# Side-chain swaps in a minibinder against a bacterial methyltransferase

The target is a bacterial class I SAM-dependent methyltransferase: MIKTNIKGIDLVFETSKSLFSPRAVDLGTLSMLSLVEFGENEKVLDLGCGYGVVGILAAKIVGEENVVMLDIDGEAVKLAQKNALLNGVPGVKVIKSDGFANLDDKDFTLILSNPPYHTDFSVAKNFIEKGFNRLCTGGRMYLVTKRKKWYKNKFIAIFGGVQIWEINGYFVFMSIKISSTYAKVEKDKRRK

The starting design is a 92-residue minibinder: MSDREQVIKLAREAGKTEDEIRSIKRALDAGGLDEGQRKMAGARLLRKMIRQEREKPEIDEKVLKKMKKLLRRIERELEEMGKGGEFPPRDD

Modelled complex:
Amino acid sequence: MIKTNIKGIDLVFETSKSLFSPRAVDLGTLSMLSLVEFGENEKVLDLGCGYGVVGILAAKIVGEENVVMLDIDGEAVKLAQKNALLNGVPGVKVIKSDGFANLDDKDFTLILSNPPYHTDFSVAKNFIEKGFNRLCTGGRMYLVTKRKKWYKNKFIAIFGGVQIWEINGYFVFMSIKISSTYAKVEKDKRRK
Amino acid sequence: MSDREQVIKLAREAGKTEDEIRSIKRALDAGGLDEGQRKMAGARLLRKMIRQEREKPEIDEKVLKKMKKLLRRIERELEEMGKGGEFPPRDD
């Protein structure tokens, strides 16, 4: 059981019962959340939700009906659903999905992701490209990781620019969708 | 006149459609952004509009000059705020 306070909100989480279960909220997640401001009329995706810290916090702030959480791991989904109940947001949508495969929702204003440290770059590529596609214009994506170069280049290629913070040994990436098409596609047309 | 109003005015002068103007407004008016992030959105929109103007068969040099001037001002303000971003290289 983890008890924590994030953005002035008291939260409680059950985690896996394994010996390697986390005893505190992931520092990468906290570092990313320290930079996120929730606005009005948000529609939020927690992409790779784990046991639910990001998505459940978002649901407490913007309303549970405005948040979707997804993870490929069915046990993570079950745990996130239990934690949503424990925190008074039982109506938040939690989906088992391999990336975006089972997600029908679109026009998110905010996508948040803390992918595992050894995430295959093909998975990370899918998250950034498909995340861009699921954002409304003006929506933004935050991603936190210990790897800088590949993610920087990918955000630039897709979004056309990126802001990066180095916090607590992590890199937090953020970009805003200003165009309906990937920036690399627009650049390639110009060269031809 | 605000940066927002100037970006929208220049988009109209560049011949953007009503749908394009609505998209620009959505990007500039997005929730959850601080002042630096809004300026960054403006800068990125201007960079896109500058590229699009250069691709026209008949370039409006007055509009292009105004867009470049506003972009340089916003980029300077972002640098003074310590909130610059990473972008692909400019083409010119």

All structures and outcomes described here are model predictions, not experimental results.

The site spans target strands carrying Gly138, Tyr142, Gln163, Met174 and Ile176, loops carrying Val162 and Ile178, and the helical residues Lys152, Ile156 and Phe159. The binder meets it with helix 2, the following loop, helix 3 and its C-terminal tail. Each design makes one swap in the incumbent, the best design so far, and is compared with it.

## Gln37 to Tyr

Binder Gln37, in helix 3, hydrogen-bonds to target Tyr142 and rests against Met174. With tyrosine here, the design is far less likely to bind, by the model. The binder can no longer be placed reliably, so its new contacts are unknown. The ring may be too bulky for the space glutamine occupies.

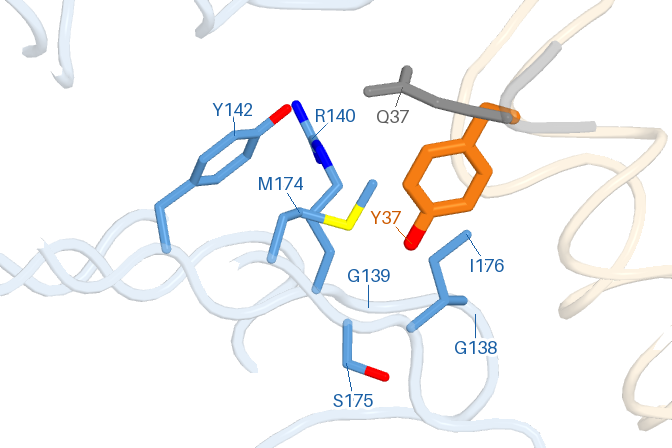
Gln37 to Tyr, laid onto the earlier pose, with the old side chain gray, the new one orange and target residues including Tyr142 and Met174 blue. Dashes in these pictures mark polar contacts in a single prediction; only those that persist from model to model count as bonds in the text.

## Leu33 to Val

In the loop after helix 2, binder Leu33 lies against target Ile176. Predicted affinity is much lower with valine, and the binding position becomes uncertain. Valine is also hydrophobic, but it is shorter and branches closer to the backbone, so it may fail to reach Ile176.

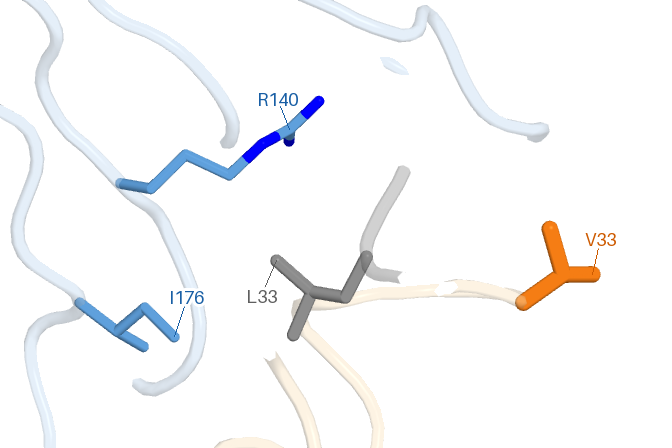
Leu33 to Val, overlaid on the earlier pose beside target Arg140 and Ile176.

## Glu86 to Thr

Glu86, in the binder's tail, touches target Lys152 and Val162 and forms a backbone-to-backbone hydrogen bond with the latter. The model makes the threonine design far less likely to bind and finds no dependable arrangement for it. Losing a long, negative side chain beside a lysine plausibly loosens the tail.

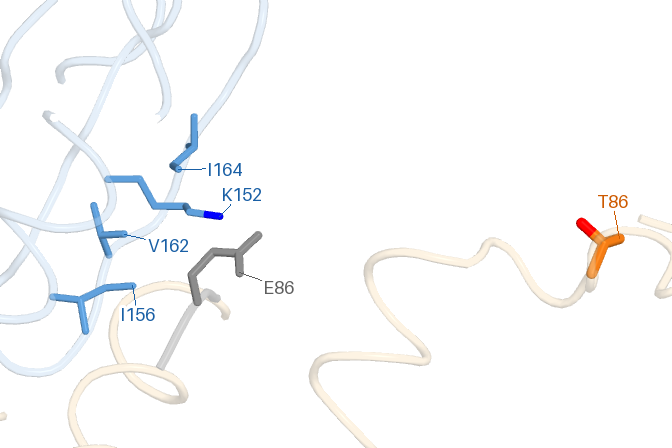
Glu86 to Thr, overlaid on the earlier pose near target Lys152 and Val162.

## Arg44 to Asn

From helix 3, binder Arg44 hydrogen-bonds to target Ser175 and to the backbone of Phe159 and Ile176, while leaning on Phe159 and Ile178. Asparagine gives a far lower predicted affinity. The modelled complex is too uncertain to interpret, though so short a residue probably cannot span the same gap. The starting design remains the incumbent.

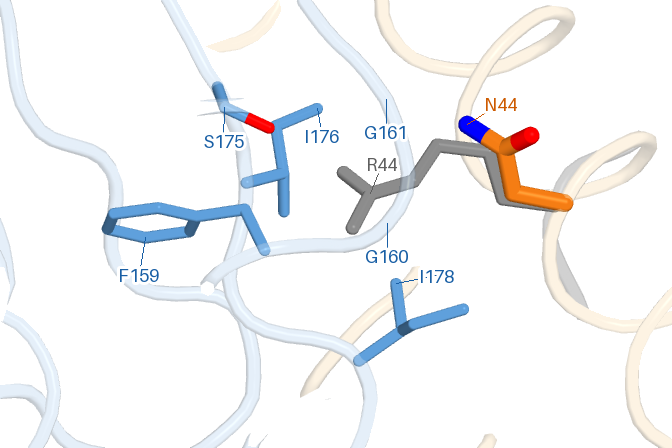
Arg44 to Asn, overlaid on the earlier pose with target Phe159, Ser175, Ile176 and Ile178.

## Ala27 to Val

Ala27, in binder helix 2, only grazes target Thr137, Gly138 and Ile178. The valine design is far more likely to bind, by the model, and becomes the incumbent. Val27 settles against Ile178, while binder Leu45 loses its contact with that residue. The added methyl groups probably fill a small gap beside a hydrophobic side chain.

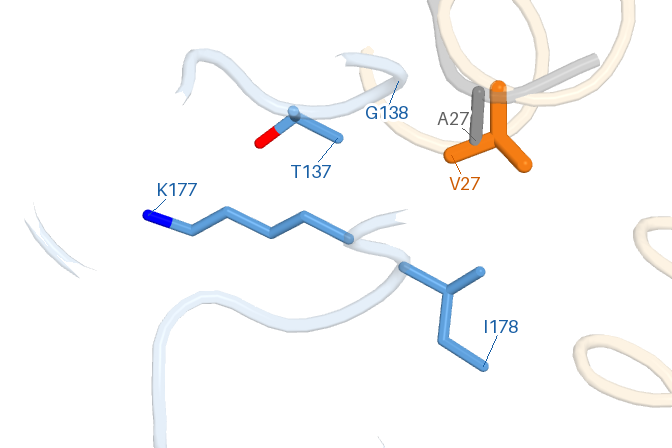
Ala27 to Val, with target Thr137, Gly138, Lys177 and Ile178.

## Ala30 to Asn

With Val27 carried forward, binder loop residue Ala30 sits against target Gly138. Swapping it for asparagine lowers predicted affinity sharply. Asn30 keeps that contact and adds hydrogen bonds to the backbone of target Thr137 and Gly138, and the backbone of binder Gly32 bonds to target Arg140. These gains do not explain the result, although stripping water from an amide may cost more than the bonds repay.

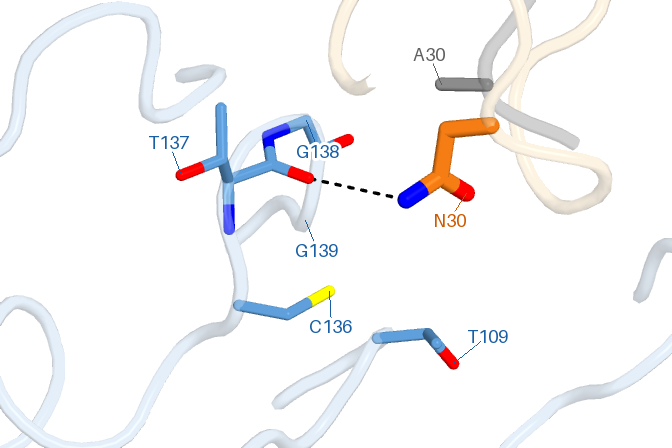
Ala30 to Asn beside target Thr137, Gly138 and Gly139.

## Gln37 to Tyr, alongside Val27

In the current incumbent, binder Gln37 rests on target Met174. Tyrosine leaves this design less likely to bind, by the model. The binder shifts, with Tyr37 contacting target Gly161, Val162, Gln163 and Ile176 and hydrogen-bonding to the backbone of Gly161 and Ile176. Binder Arg26 and Gly32 gain contacts, but Ala30, Arg44 and Lys48 lose some. Accommodating the ring appears to disturb the wider fit.

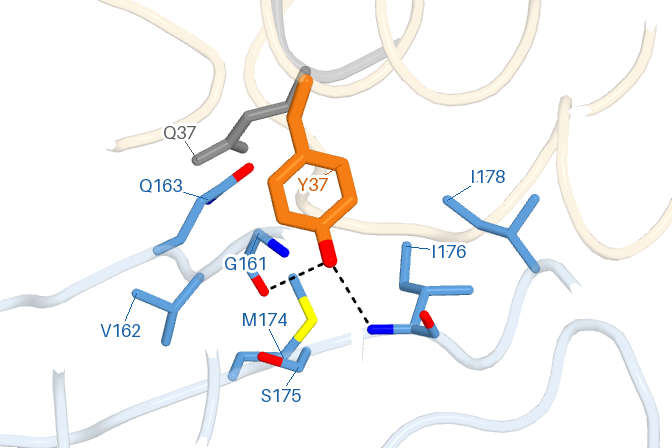
Gln37 to Tyr near target Gly161, Gln163, Met174 and Ile176, with the old binder laid onto the new pose.

## Gly32 to Glu

Binder Gly32, in the loop, makes only faint contact with target Glu37, Gly39, Glu42 and Arg140. Predicted affinity is far lower with glutamate. The new side chain meets target Asn41, Glu42 and Thr109, the binder moves, and its Gln37 leaves target Met174. Charge repulsion could contribute, or the loop may simply have no room for a side chain.

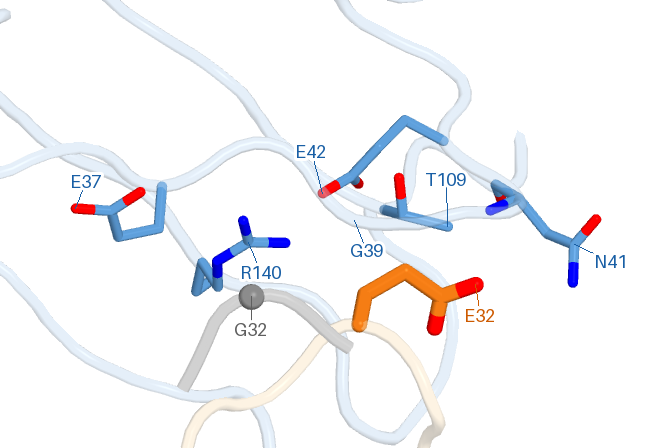
Gly32 to Glu among target Glu37, Asn41, Glu42, Thr109 and Arg140.

## Leu33 to Ile

This swap replaces binder Leu33, which contacts target Ile176, with its isomer. By the model, binding becomes much less likely. Ile33 loses Ile176 and merely brushes target Glu37. Contacts rearrange around binder Arg26 and Ala30, while Lys48 loses its hydrogen bond to target Ser179 and Glu86 its salt bridge to target Lys152. Isoleucine and valine both branch at the beta carbon, suggesting that leucine's shape matters beyond its hydrophobicity.

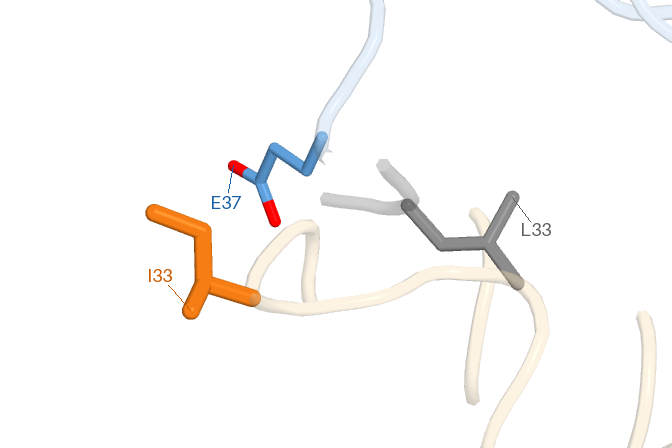
Leu33 to Ile near target Glu37, with the old binder laid onto the new pose.

## Gly32 to Lys

Here a positive charge replaces binder Gly32, which skims target Glu37, Gly39, Glu42 and Arg140. The design has a much lower predicted affinity. Lys32 lies along target Glu37, Phe38 and Gly39 without forming a salt bridge. Since both charges fare badly, glycine's small size or backbone freedom is probably what this loop needs.

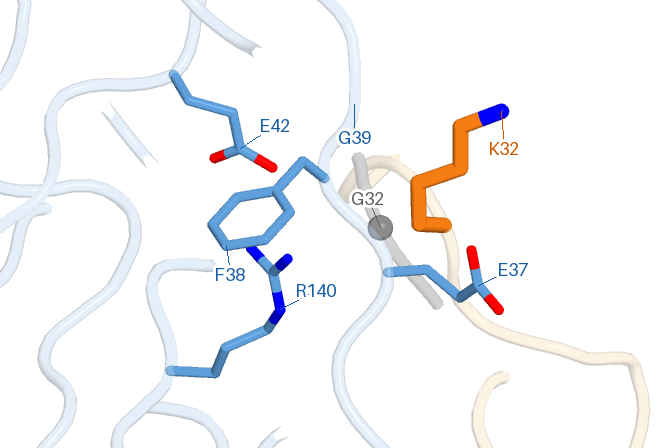
Gly32 to Lys, with target Glu37, Phe38, Gly39, Glu42 and Arg140.

## Arg44 to His

Binder Arg44 now hydrogen-bonds to the backbone of target Phe159 and Ile176 and touches Ile178. Histidine leaves predicted affinity about unchanged, so the incumbent stays. His44 packs against target Gly160 and Ile178. Binder Leu45 and Lys48 also reach Ile178, and the Lys83 backbone bonds to target Gln163, though Lys48 loses its bond to target Ser179. The new contacts seem to offset the lost hydrogen bonds.

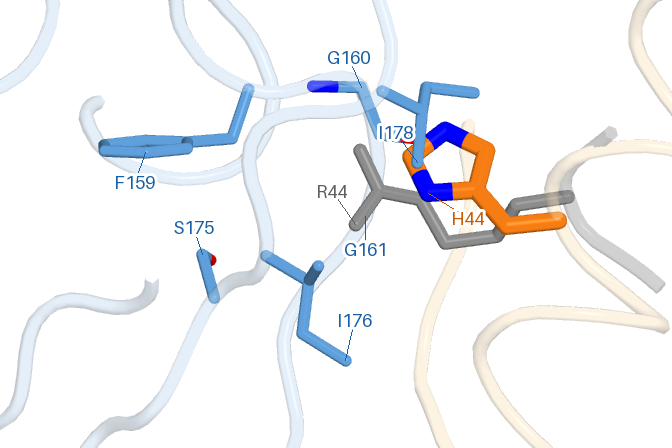
Arg44 to His beside target Phe159, Gly160, Ile176 and Ile178.

## Glu86 to Asn

In the incumbent, binder Glu86 forms a salt bridge with target Lys152 and pairs its backbone with that of Val162. With asparagine, the design is far less likely to bind, by the model. Asn86 holds no lasting contact, even through its backbone. As with threonine, a shorter, neutral residue seems unable to secure the tail, though neither swap separates length from charge.

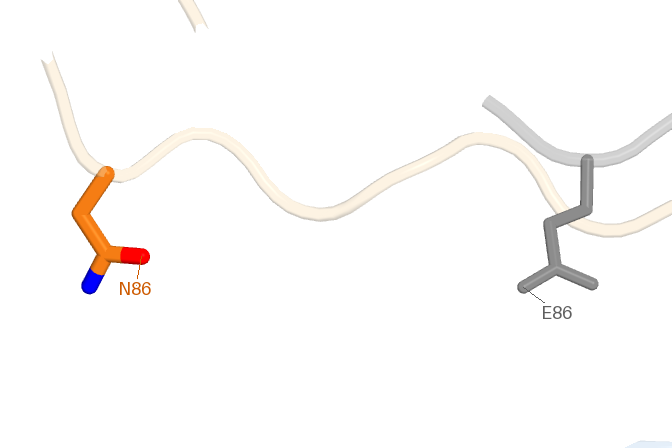
Glu86 to Asn, with the old binder laid onto the new pose and no target residue close enough to draw.

## Arg44 to Asn, alongside Val27

Asparagine again replaces binder Arg44, which spans the target from the backbone of Phe159 and Ile176 to Ile178. Predicted affinity falls far below the incumbent's. Asn44 retains only the Ile178 contact. Histidine also gives up arginine's hydrogen bonds, so the likely difference is that asparagine is too small and polar to compensate through packing.

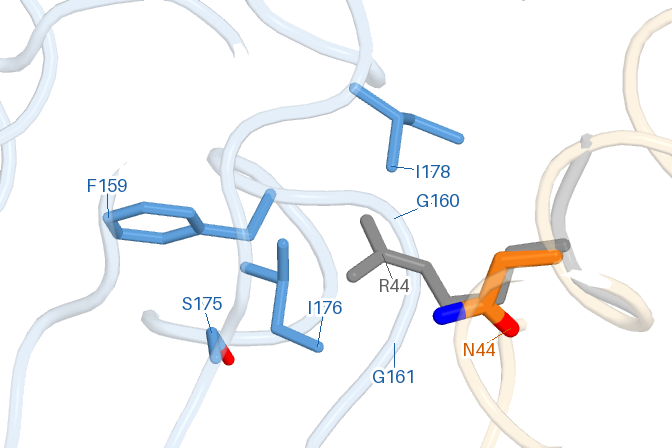
Arg44 to Asn, with target Phe159, Ile176 and Ile178.

## Ser23 to Leu

Ser23, in binder helix 2, is just within reach of target Thr137. The leucine design is about as likely to bind, by the model, and is not kept. Leu23 makes fuller contact with Thr137, but covering a partly polar residue at the rim probably offers little.

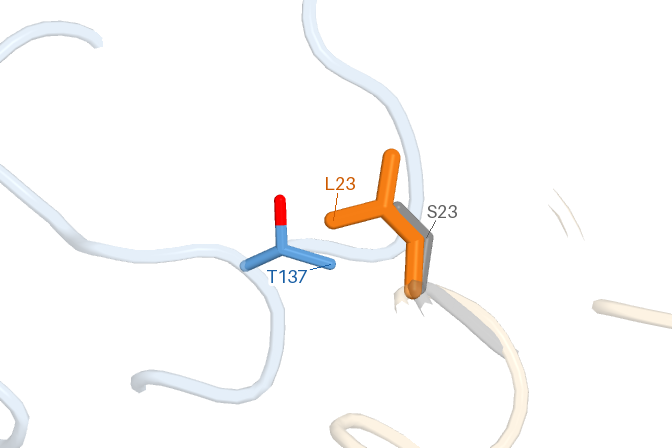
Ser23 to Leu next to target Thr137.

## Arg44 to Met

This swap puts a flexible, uncharged side chain in place of binder Arg44, which touches target Ile178 and bonds to the backbone of Phe159 and Ile176. Predicted affinity is higher, and Met44 joins Val27 in the incumbent.

Methionine packs against those same target residues. Binder Met40 gains contact with target Gly161 and Val162, and binder Leu45 returns to Ile178. Taken together, the variants suggest that position 44 must reach across this patch, and that a long hydrophobic side chain suits it better than a charged one.

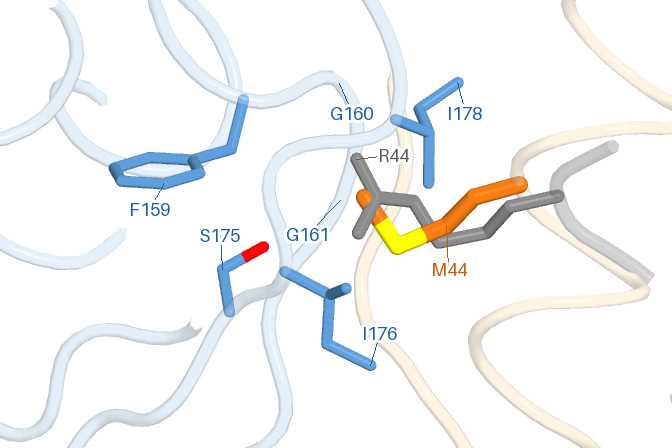
Arg44 to Met among target Phe159, Gly160, Ile176 and Ile178.

## Gly85 to Phe

In the binder's tail, Gly85 has only glancing contact with target Val162 and Gln163. Phenylalanine makes the design more likely to bind, by the model, and is carried forward with Val27 and Met44.

The ring lies on Gln163, and binder Gly84 gains a backbone-to-backbone hydrogen bond with target Ile164. Binder Gln37 switches its hydrogen bond from target Tyr142 to Gln163, Met44 reaches target Gly160, and Met40 leaves target Gly161 and Gln163. Replacing flexible glycine with a broad side chain may steady the tail along the target strand.

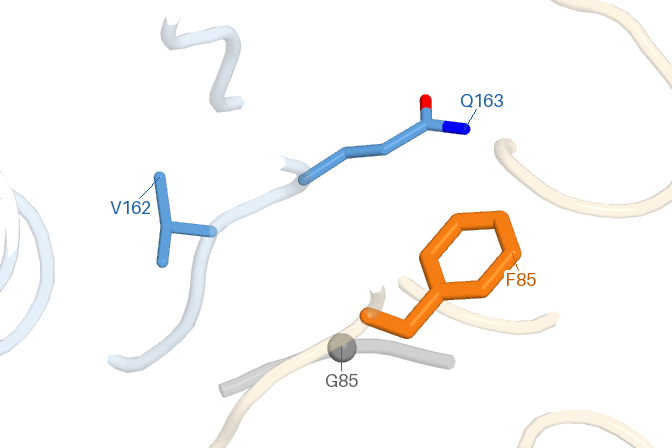
Gly85 to Phe beside target Val162 and Gln163.

## Met67 to Leu

Met67, in binder helix 4, has no persistent contact with the target. Predicted affinity is essentially the same with leucine, and the incumbent stands. Leu67 also stays off the interface, which probably explains the indifference, although binder Met40 regains contact with target Gln163.

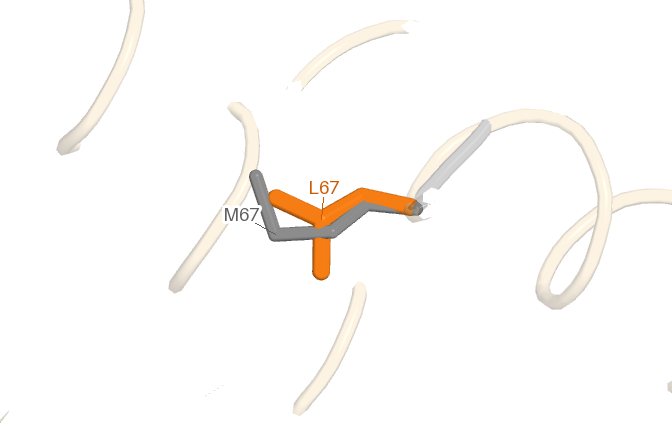
Met67 to Leu, with no target residue near enough to draw.

## Arg54 to Lys

Binder Arg54 belongs to helix 3 but does not steadily engage the target. The model finds the lysine design about equally likely to bind, so arginine stays. Lys54 makes no lasting contact either, and keeping the positive charge presumably leaves the helix much as it was.

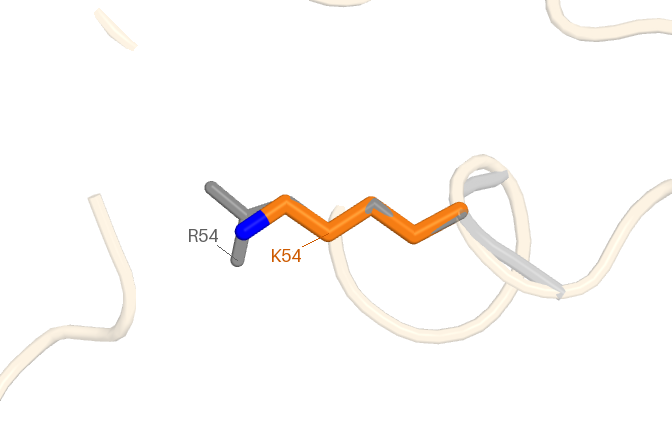
Arg54 to Lys, with no target residue within drawing distance.

## The best design

The best design combines Ala27 to Val, Arg44 to Met and Gly85 to Phe. Its predicted affinity is far higher than that of the start, and its interface is modelled with confidence.

Its sequence is: MSDREQVIKLAREAGKTEDEIRSIKRVLDAGGLDEGQRKMAGAMLLRKMIRQEREKPEIDEKVLKKMKKLLRRIERELEEMGKGFEFPPRDD

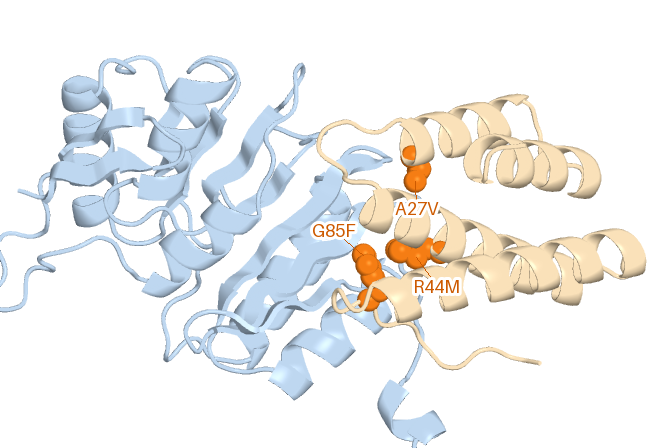
The whole final complex, with the target pale blue, the binder pale orange and the side chains that differ from the start as orange spheres.

## What this target wants from a binder

The predictions favor hydrophobic cover over target Phe159, Ile176 and Ile178. On the binder, that means a compact nonpolar residue such as valine at position 27, leucine at 33 and a long nonpolar side chain such as methionine at 44, supported by Met40 and Leu45. Arginine and histidine serve less well at 44, and asparagine serves poorly.

They also favor a tail held along target Val162 to Ile164 by backbone hydrogen bonds. Binder Phe85 supplies a ring over target Gln163, and binder Glu86 supplies the reach and negative charge to pair with target Lys152.

The binder swaps to avoid, by the model, are beta-branched residues at 33, short neutral residues at 86, tyrosine in place of Gln37, and larger polar or charged residues in place of Ala30 and Gly32. The swaps tried at 23, 54 and 67 make little difference. Added hydrogen bonds alone do not ensure higher predicted affinity, and the favored side chains add packing while leaving the loop and tail seated.